The target is a bacterial DUF3892 domain-containing protein.

Target sequence: MTVRIYQVHMEGGEEHEHIAEVAWVNVADPNEKGTSSRSGMVQWLEEAPSHRAIVSDGMSSVEVGVVNATPKYLRTHADGKWTNNLLALPRY

Starting nanobody, numbered sequentially along the chain: QVKLQQSGGGLVQPGGSLRLSCAASESVSNIVSRGWYRQAPGNQRELVATISSGGSTNYADSVKGRFTISRDNAKNTVYLQMNNLEPGDTAVYYCNLRGQKYGGLQVLYWGQGTQVTVSS

Modelled complex:
């Protein structure tokens, strides 16, 4: 199952570790969408390798991964490097 | 697939009452909350009322004391009793259901919307 993250909710700052909640949609079923806390999305991504999250602008996509910190947090990555595509998303 | 079917809207005079219903097409496990939102033309969708799985309620300040959210779990239905309606309550009303699904994800289901019009 792949979800697309399309909005972020920030708490306590403007860095990646301050993404507290994300809005997502199921790529295979646009009627299936919702939200997740940071810890909920981290848990879901770590449960199975088939669980994937992306950020997309309609032309390209980048994968969302888990940064192994305390606490763990979300960040996009491409070509073996961390990227900043989550911070560019609309806020809610 | 879970579908939310709304009913009970319409045209009413100021001071009147309406009861909105929102039935889920099937039982949903791990419900987090159910709620009512509204959207007037030219405005963003706004929260009206929520009820948690544990029965705790929350209301927008503009509707406190006039509106009551309730539920019937046996019928998979949430209700909004709207009393002492005002022209400012005119909007399309949407119900939602928030369920815990896929481990750490919460899925949001939305009803189709029902028009409420308060007019003299």
């Amino acid at each position: 199952m792949t979800v697309r993250i399309y909005q972020v909710h920030m708490e306590g700052g403007e860095e990646h570790e301050h993404i507290a909640e994300v809005a997502w949609v199921n790529v295979a079923d646009p009627n299936e969408k919702g939200t997740s806390s940071r810890s909920g999305m981290v848990q879901w991504l770590e449960e199975a390798p088939s669980h994937r999250a992306i950020v997309s602008d309609g032309m390209s996509s980048v994968e969302v991964g888990v940064v192994n910190a305390t606490p763990k947090y979300l960040r996009t990555h491409a070509d073996g490097k961390w990227t900043n595509n989550l911070l560019a998303l609309p806020r809610y | 697939q879970v579908k939310l079917q709304q009913s009970g809207g319409g045209l009413v005079q100021p001071g009147g009452s309406l009861r909105l219903s929102c039935a889920a097409s099937e039982s949903v496990s791990n419900i987090v909350s159910r709620g009512w939102y509204r959207q007037a033309p030219g405005n963003q969708r706004e929260l009206v009322a929520t009820i948690s799985s544990g029965g705790s309620t929350n209301y927008a300040d503009s509707v406190k004391g006039r509106f009551t959210i309730s539920r019937d779990n046996a019928k998979n239905t949430v209700y909004l009793q709207m009393n002492n309606l005002e022209p400012g309550d005119t909007a399309v009303y949407y119900c939602n259901l928030r369920g815990q699904k896929y481990g750490g994800l919460q899925v949001l289901y939305w009803g189709q919307g029902t028009q409420v019009t308060v007019s003299s």

All structures and binding effects here are computational predictions, not experimental measurements.

## Trial 1: position 102

With leucine in place of the binder's Tyr102, predicted binding seems far weaker than for the template, the best design so far. This CDR3 tyrosine rests against the target's Met1 and Glu32, hydrogen-bonds to Glu32, and makes a backbone hydrogen bond to Trp44. The variant cannot be placed reliably, but leucine offers neither ring nor hydroxyl, and either could be missed.

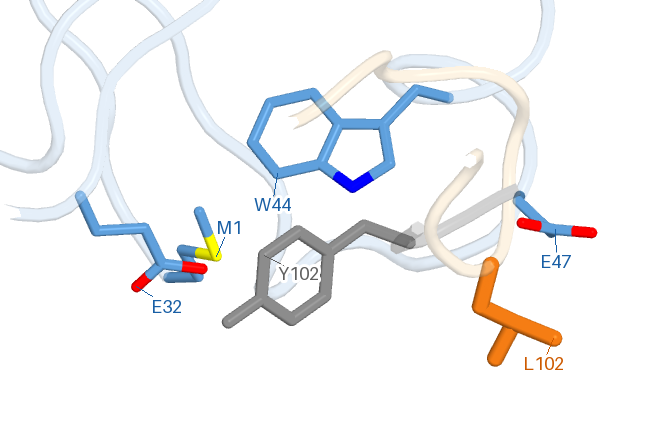
Leucine in place of Tyr102 near Met1, Glu32, Trp44 and Glu47, with the old side chain gray, the new one orange and target residues blue. Dashes in these pictures mark polar contacts in a single prediction; the text goes by what most predictions agree on, which may be fewer bonds.

## Trial 2: positions 52 and 103

When arginine in place of Ser52 and asparagine in place of Gly103 are modeled together, the complex is stabilized. Position 52, in CDR2, has no consistent contact before or after. Gly103 only grazes the target's Glu47, whereas asparagine lies against Gln43 and hydrogen-bonds to both of these helix residues. Its amide, both donor and acceptor, is the likelier source of the gain, though this trial cannot separate the edits. Both enter the template.

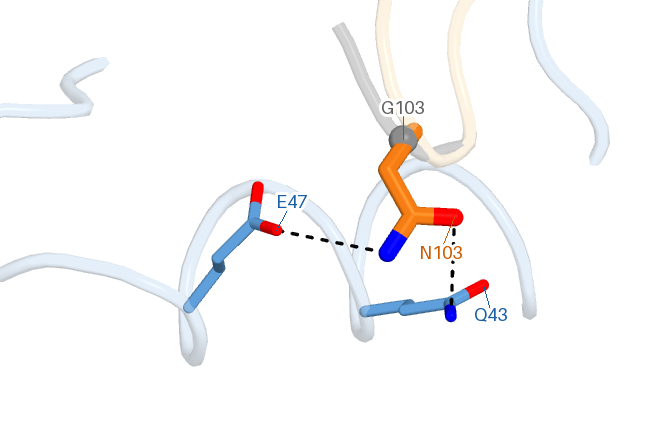
Asparagine in place of Gly103, with the target's Gln43 and Glu47.

## Trial 3: position 104

With glutamine in place of Gly104, predicted binding is severely impaired. The glycine makes a backbone hydrogen bond to the target's Ser36, and the variant finds no dependable binding position. The loop may lack room for a side chain here, or need a backbone shape that only glycine adopts easily.

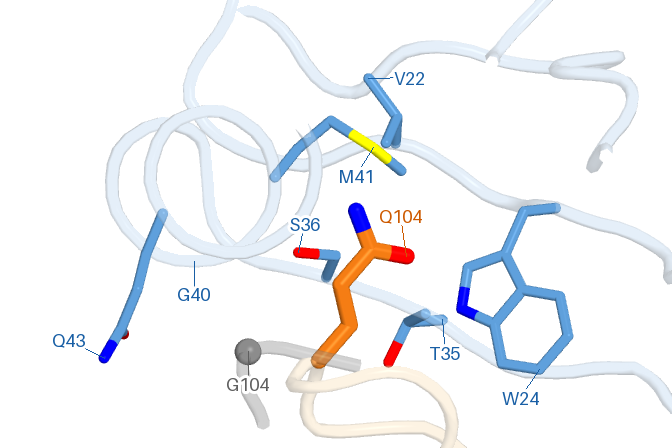
Glutamine in place of Gly104, laid onto the template's pose near the target's Thr35, Ser36, Gly40 and Met41.

## Trial 4: position 104

The variant with serine in place of Gly104 is probably a much weaker binder than the template. Serine hydrogen-bonds to the target's Glu47 instead of Ser36, and its neighbors suffer: Asn103 loses its bond to Glu47, Tyr102 its packing against Trp24, and Leu105 its contact with Met41. Even a small side chain apparently unsettles the loop.

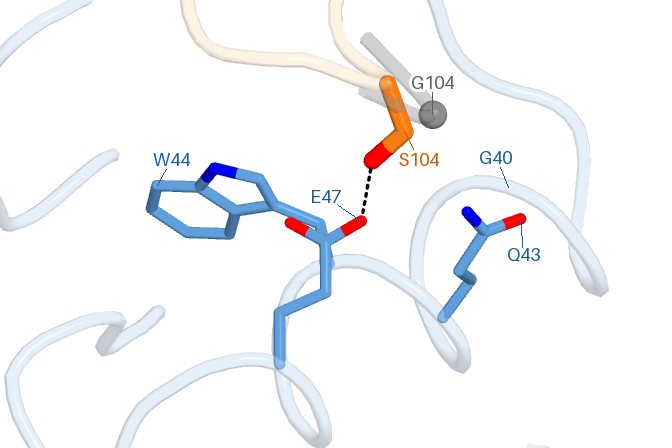
Serine in place of Gly104, with the target's Gly40, Gln43, Trp44 and Glu47.

## Trial 5: positions 102 and 105

The binder bearing tryptophan in place of Tyr102 and isoleucine in place of Leu105 is predicted to stick far less well than the template. Tyr102 lies against the target's Met1, Trp24 and Glu32, while Leu105 nestles among Trp24, Met41 and Trp44. No trustworthy complex emerges. Tryptophan's bulk or isoleucine's branch near the backbone could spoil the fit, and we cannot tell which.

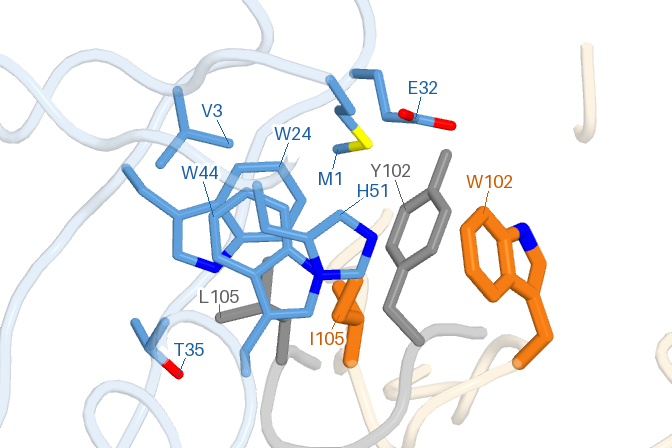
Tryptophan in place of Tyr102 and isoleucine in place of Leu105, laid onto the template's pose near the target's Met1, Trp24, Glu32 and Trp44.

## Trial 6: position 108

With isoleucine in place of Leu108, predicted binding is enhanced. Both residues pair backbone to backbone with the target's Lys33 and lie against Gly34, but isoleucine also reaches Thr35. Beta-branched residues favor an extended backbone, which plausibly suits this pairing with a target strand. The edit is carried forward.

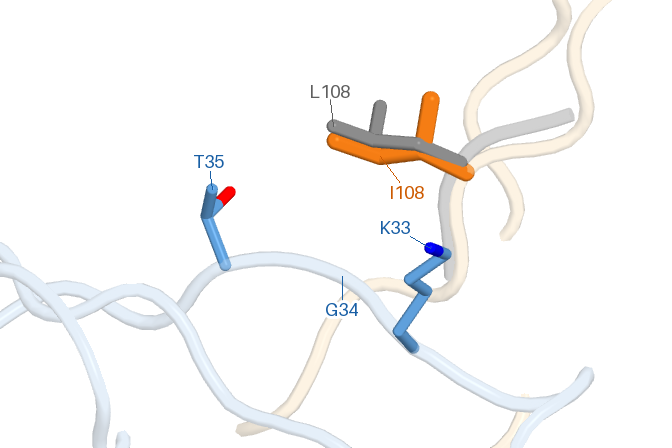
Isoleucine in place of Leu108, with the target's Lys33, Gly34 and Thr35.

## Trial 7: position 104

With histidine in place of Gly104, computed binding strength falls far below the template's. Histidine lies against the target's Gly40, Gln43 and Trp44 and hydrogen-bonds to Gln43, and Asn103 gains packing against Glu47. However, the backbone bond to Ser36 goes, as does Tyr102's contact with Trp24. The new contacts seem poor compensation for the way glycine seats the loop.

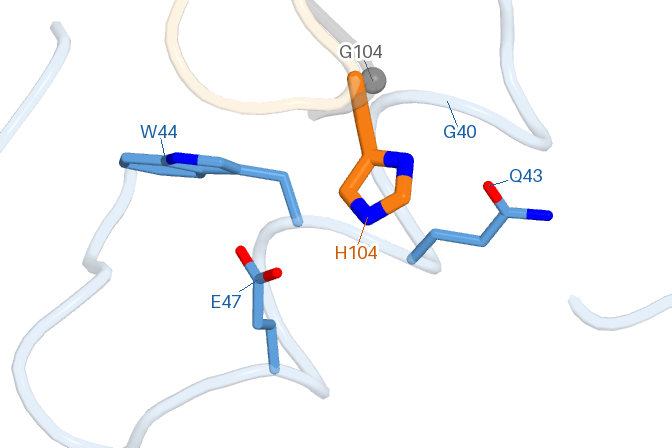
Histidine in place of Gly104, with the target's Gly40, Gln43, Trp44 and Glu47.

## Trial 8: positions 102 and 105

Modeling phenylalanine in place of Tyr102 with isoleucine in place of Leu105 greatly destabilizes the complex. The variant's position is too uncertain to read contacts from. Phenylalanine keeps the ring but lacks a hydroxyl to offer the target's Glu32. Still, isoleucine at 105 is shared with trial 5 and could account for both results.

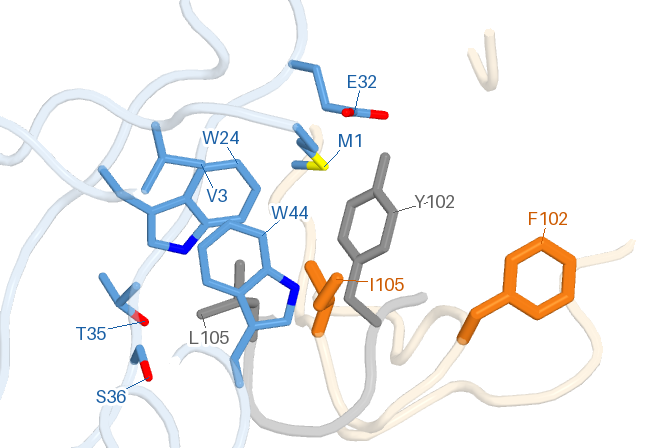
Phenylalanine in place of Tyr102 and isoleucine in place of Leu105, laid onto the template's pose near the target's Met1, Trp24, Glu32 and Trp44.

## Trial 9: position 105

With histidine in place of Leu105, the variant is badly impaired in predicted binding. Leucine occupies the hydrophobic patch formed by the target's Trp24, Met41 and Trp44, and without it the model settles on no clear arrangement. A flat, polar ring is probably a poor match in both shape and chemistry.

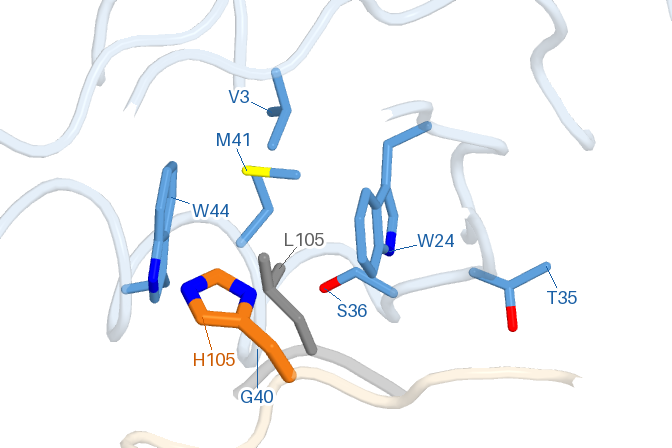
Histidine in place of Leu105, laid onto the template's pose near the target's Trp24, Met41 and Trp44.

## Trial 10: positions 103 and 107

With glycine in place of Asn103 and arginine in place of Val107, the variant is expected to be much the weaker binder. Glycine removes the amide that bonds to the target's Glu47, and arginine puts a long, charged chain where valine sits against Trp24 and Glu32. One might imagine a salt bridge to Glu32, but there is no reliable structure to show one, and either edit could be responsible.

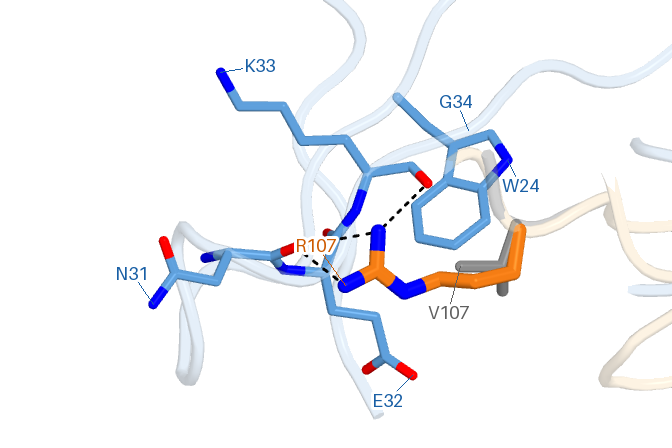
Arginine in place of Val107, with the target's Trp24, Asn31, Glu32, Lys33 and Gly34.

## Trial 11: position 99

The binder bearing glutamine in place of Gly99 is predicted to hold the target better than the template does. Neither residue makes a lasting contact with the target, so the contacts do not explain the gain. Replacing a flexible glycine might steady CDR3, but that is conjecture. Gln99 joins the template.

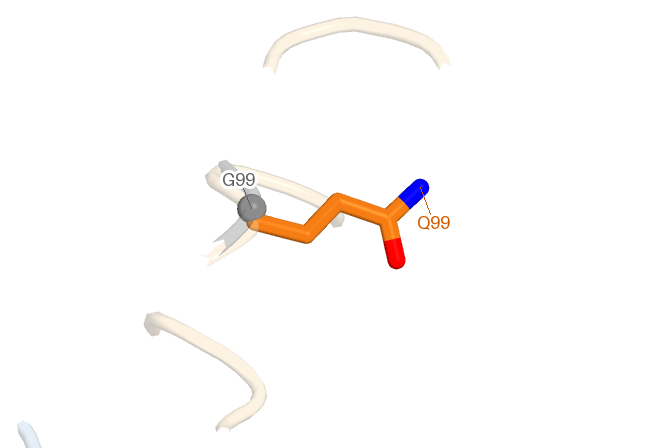
Glutamine in place of Gly99, with no target residue close enough to be drawn.

## Trial 12: position 103

With glycine in place of Asn103 as the only edit, predicted binding is sharply reduced. The hydrogen bonds and packing with the target's Gln43 and Glu47 disappear. Tyr102 regains its backbone bond to Trp44 but leaves Trp24. This isolates the asparagine's value and supports it as the useful edit of trial 2.

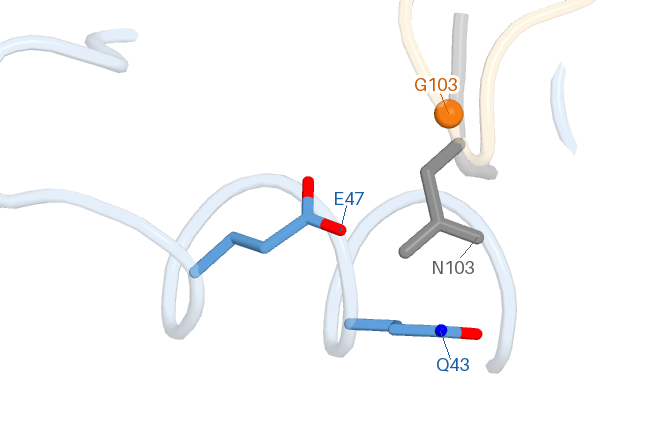
Glycine in place of Asn103, with the target's Gln43 and Glu47.

## Trial 13: positions 98 and 101

With lysine in place of Arg98 and glycine in place of Lys101, modeled binding seems far weaker than the template's. Arg98 hydrogen-bonds to the target's Thr35, and Lys101 forms a salt bridge with Glu32. Glycine cannot make that bridge, and lysine keeps arginine's charge without its reach or geometry. The variant has no convincing placement, and the two effects cannot be separated.

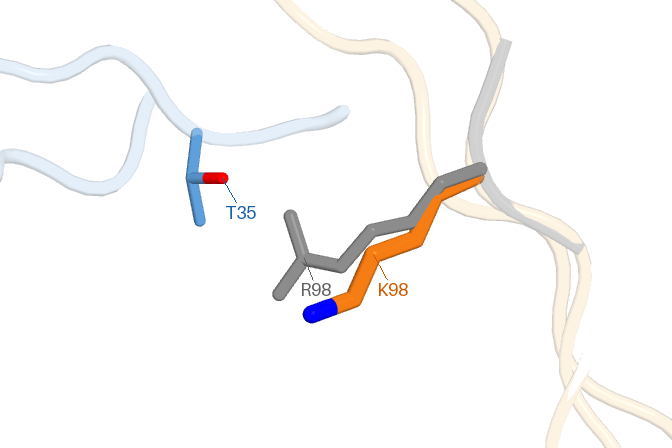
Lysine in place of Arg98, laid onto the template's pose beside the target's Thr35.

## Trial 14: position 106

When aspartate in place of Gln106 is modeled, the complex is essentially unaffected. Both residues hydrogen-bond to the target's Thr35 backbone to backbone, which probably explains why the side chain matters little. The template keeps glutamine.

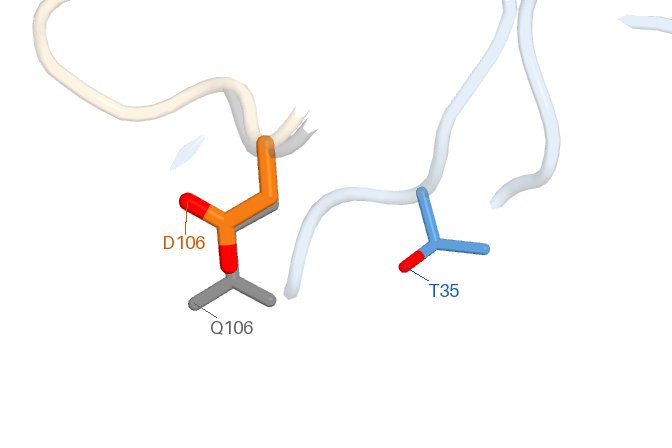
Aspartate in place of Gln106, with the target's Thr35.

## Trial 15: position 107

Proline in place of Val107 leaves predicted binding impaired. Proline still touches the target's Trp24 and Glu32, but Arg98 and Gln106 lose their hydrogen bonds to Thr35, and Tyr102 leaves Trp24. New contacts, from the binder's Gln1 to Asp29 and Tyr109 to Asn31, do not make up for this. The rigid ring likely distorts the backbone where it pairs with the target's strand.

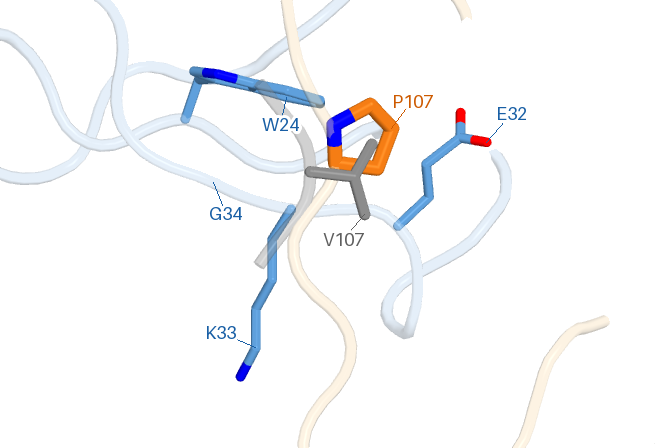
Proline in place of Val107, with the target's Trp24, Glu32, Lys33 and Gly34.

## Trial 16: position 103

The variant with threonine in place of Asn103 is probably a far weaker binder than the template. Instead of engaging the target's Gln43 and Glu47, threonine lies against Met1 and Glu32 and makes a backbone hydrogen bond to Trp44, much as Tyr102 does in the starting design. This suggests that the loop has shifted, and that a short polar side chain cannot stand in for the amide.

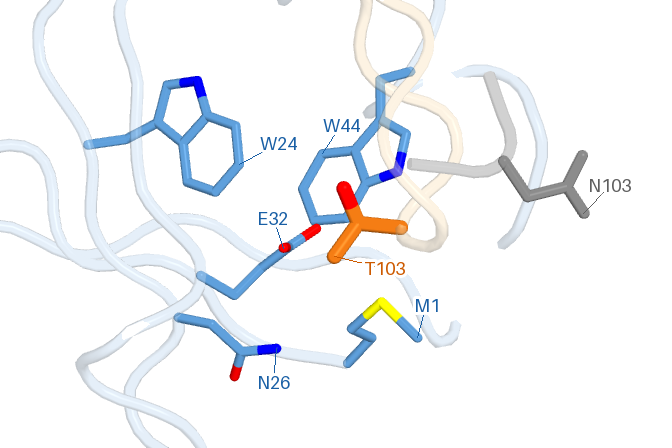
Threonine in place of Asn103 near the target's Met1, Glu32 and Trp44, with the template laid onto the new pose.

## Trial 17: positions 98 and 105

The binder bearing lysine in place of Arg98 and valine in place of Leu105 is predicted to stick much less well than the template. Its position on the target is unresolved. Valine may be too short to fill the space among the target's Trp24, Met41 and Trp44, and lysine may miss Thr35. Neither edit is tested alone, so the cause stays open.

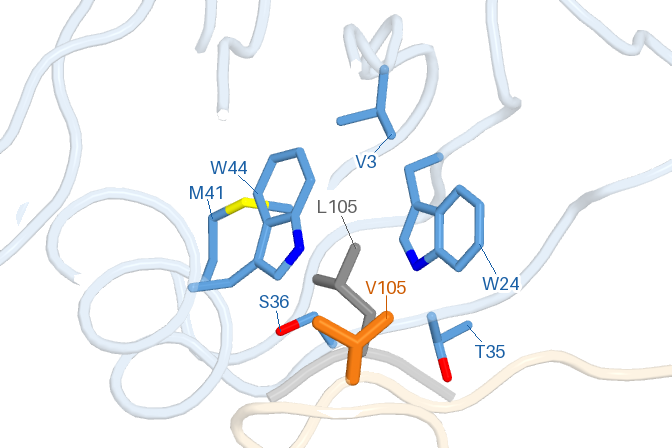
Valine in place of Leu105, laid onto the template's pose near the target's Trp24, Met41 and Trp44.

## Trial 18: position 104

With aspartate in place of Gly104, computed binding is greatly reduced. Aspartate lies against the target's Gly40, Gln43 and Trp44, with its negative charge close to Glu47. The Ser36 bond is gone, Asn103 lets go of Gln43, and Tyr102 leaves Trp24. Repulsion may contribute, but uncharged replacements also fare badly, so losing glycine is the likelier common cause.

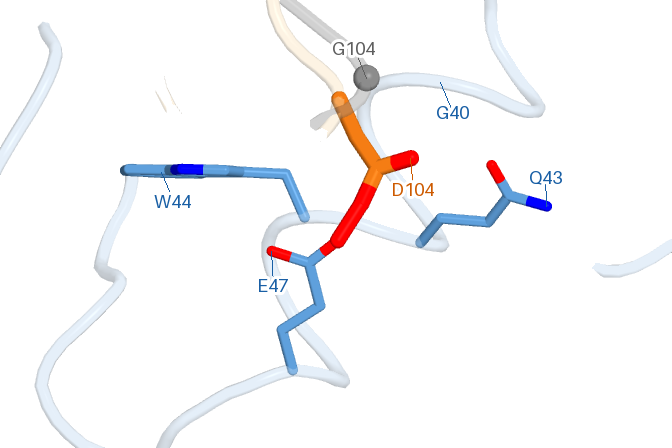
Aspartate in place of Gly104, with the target's Gly40, Gln43, Trp44 and Glu47.

## What the target wants

The best design carries Arg52, Gln99, Asn103 and Ile108. Its interface is modeled with confidence, and it is predicted to bind far better than the starting nanobody.

Final sequence: QVKLQQSGGGLVQPGGSLRLSCAASESVSNIVSRGWYRQAPGNQRELVATIRSGGSTNYADSVKGRFTISRDNAKNTVYLQMNNLEPGDTAVYYCNLRQQKYNGLQVIYWGQGTQVTVSS

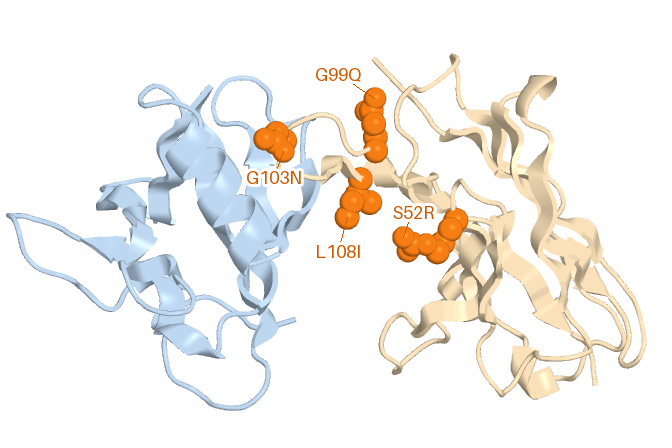
The final complex, with the target pale blue, the binder pale orange and the side chains that differ from the start as orange spheres.

CDR3 carries the interface. The predictions favor leucine at 105 for the target's hydrophobic Trp24, Met41 and Trp44, and tyrosine at 102 for Met1, Trp24 and Glu32. Between them, they favor asparagine at 103, bonding to Gln43 and Glu47, and glycine at 104, whose backbone bonds to Ser36.

Along the target's strand, they favor a backbone free to pair with Thr35 and Lys33: glutamine or aspartate at 106, valine at 107, and isoleucine over leucine at 108. Arg98 and Lys101 supply a hydrogen bond to Thr35 and a salt bridge to Glu32, and look worth keeping, although they are only changed alongside other edits. Gln99 helps without an evident contact, and Arg52 has no demonstrated role.

The predictions argue against any side chain at 104, leucine at 102, glycine or threonine at 103, histidine at 105 and proline at 107. New contacts appear to be a poor trade when they cost the loop those it already has.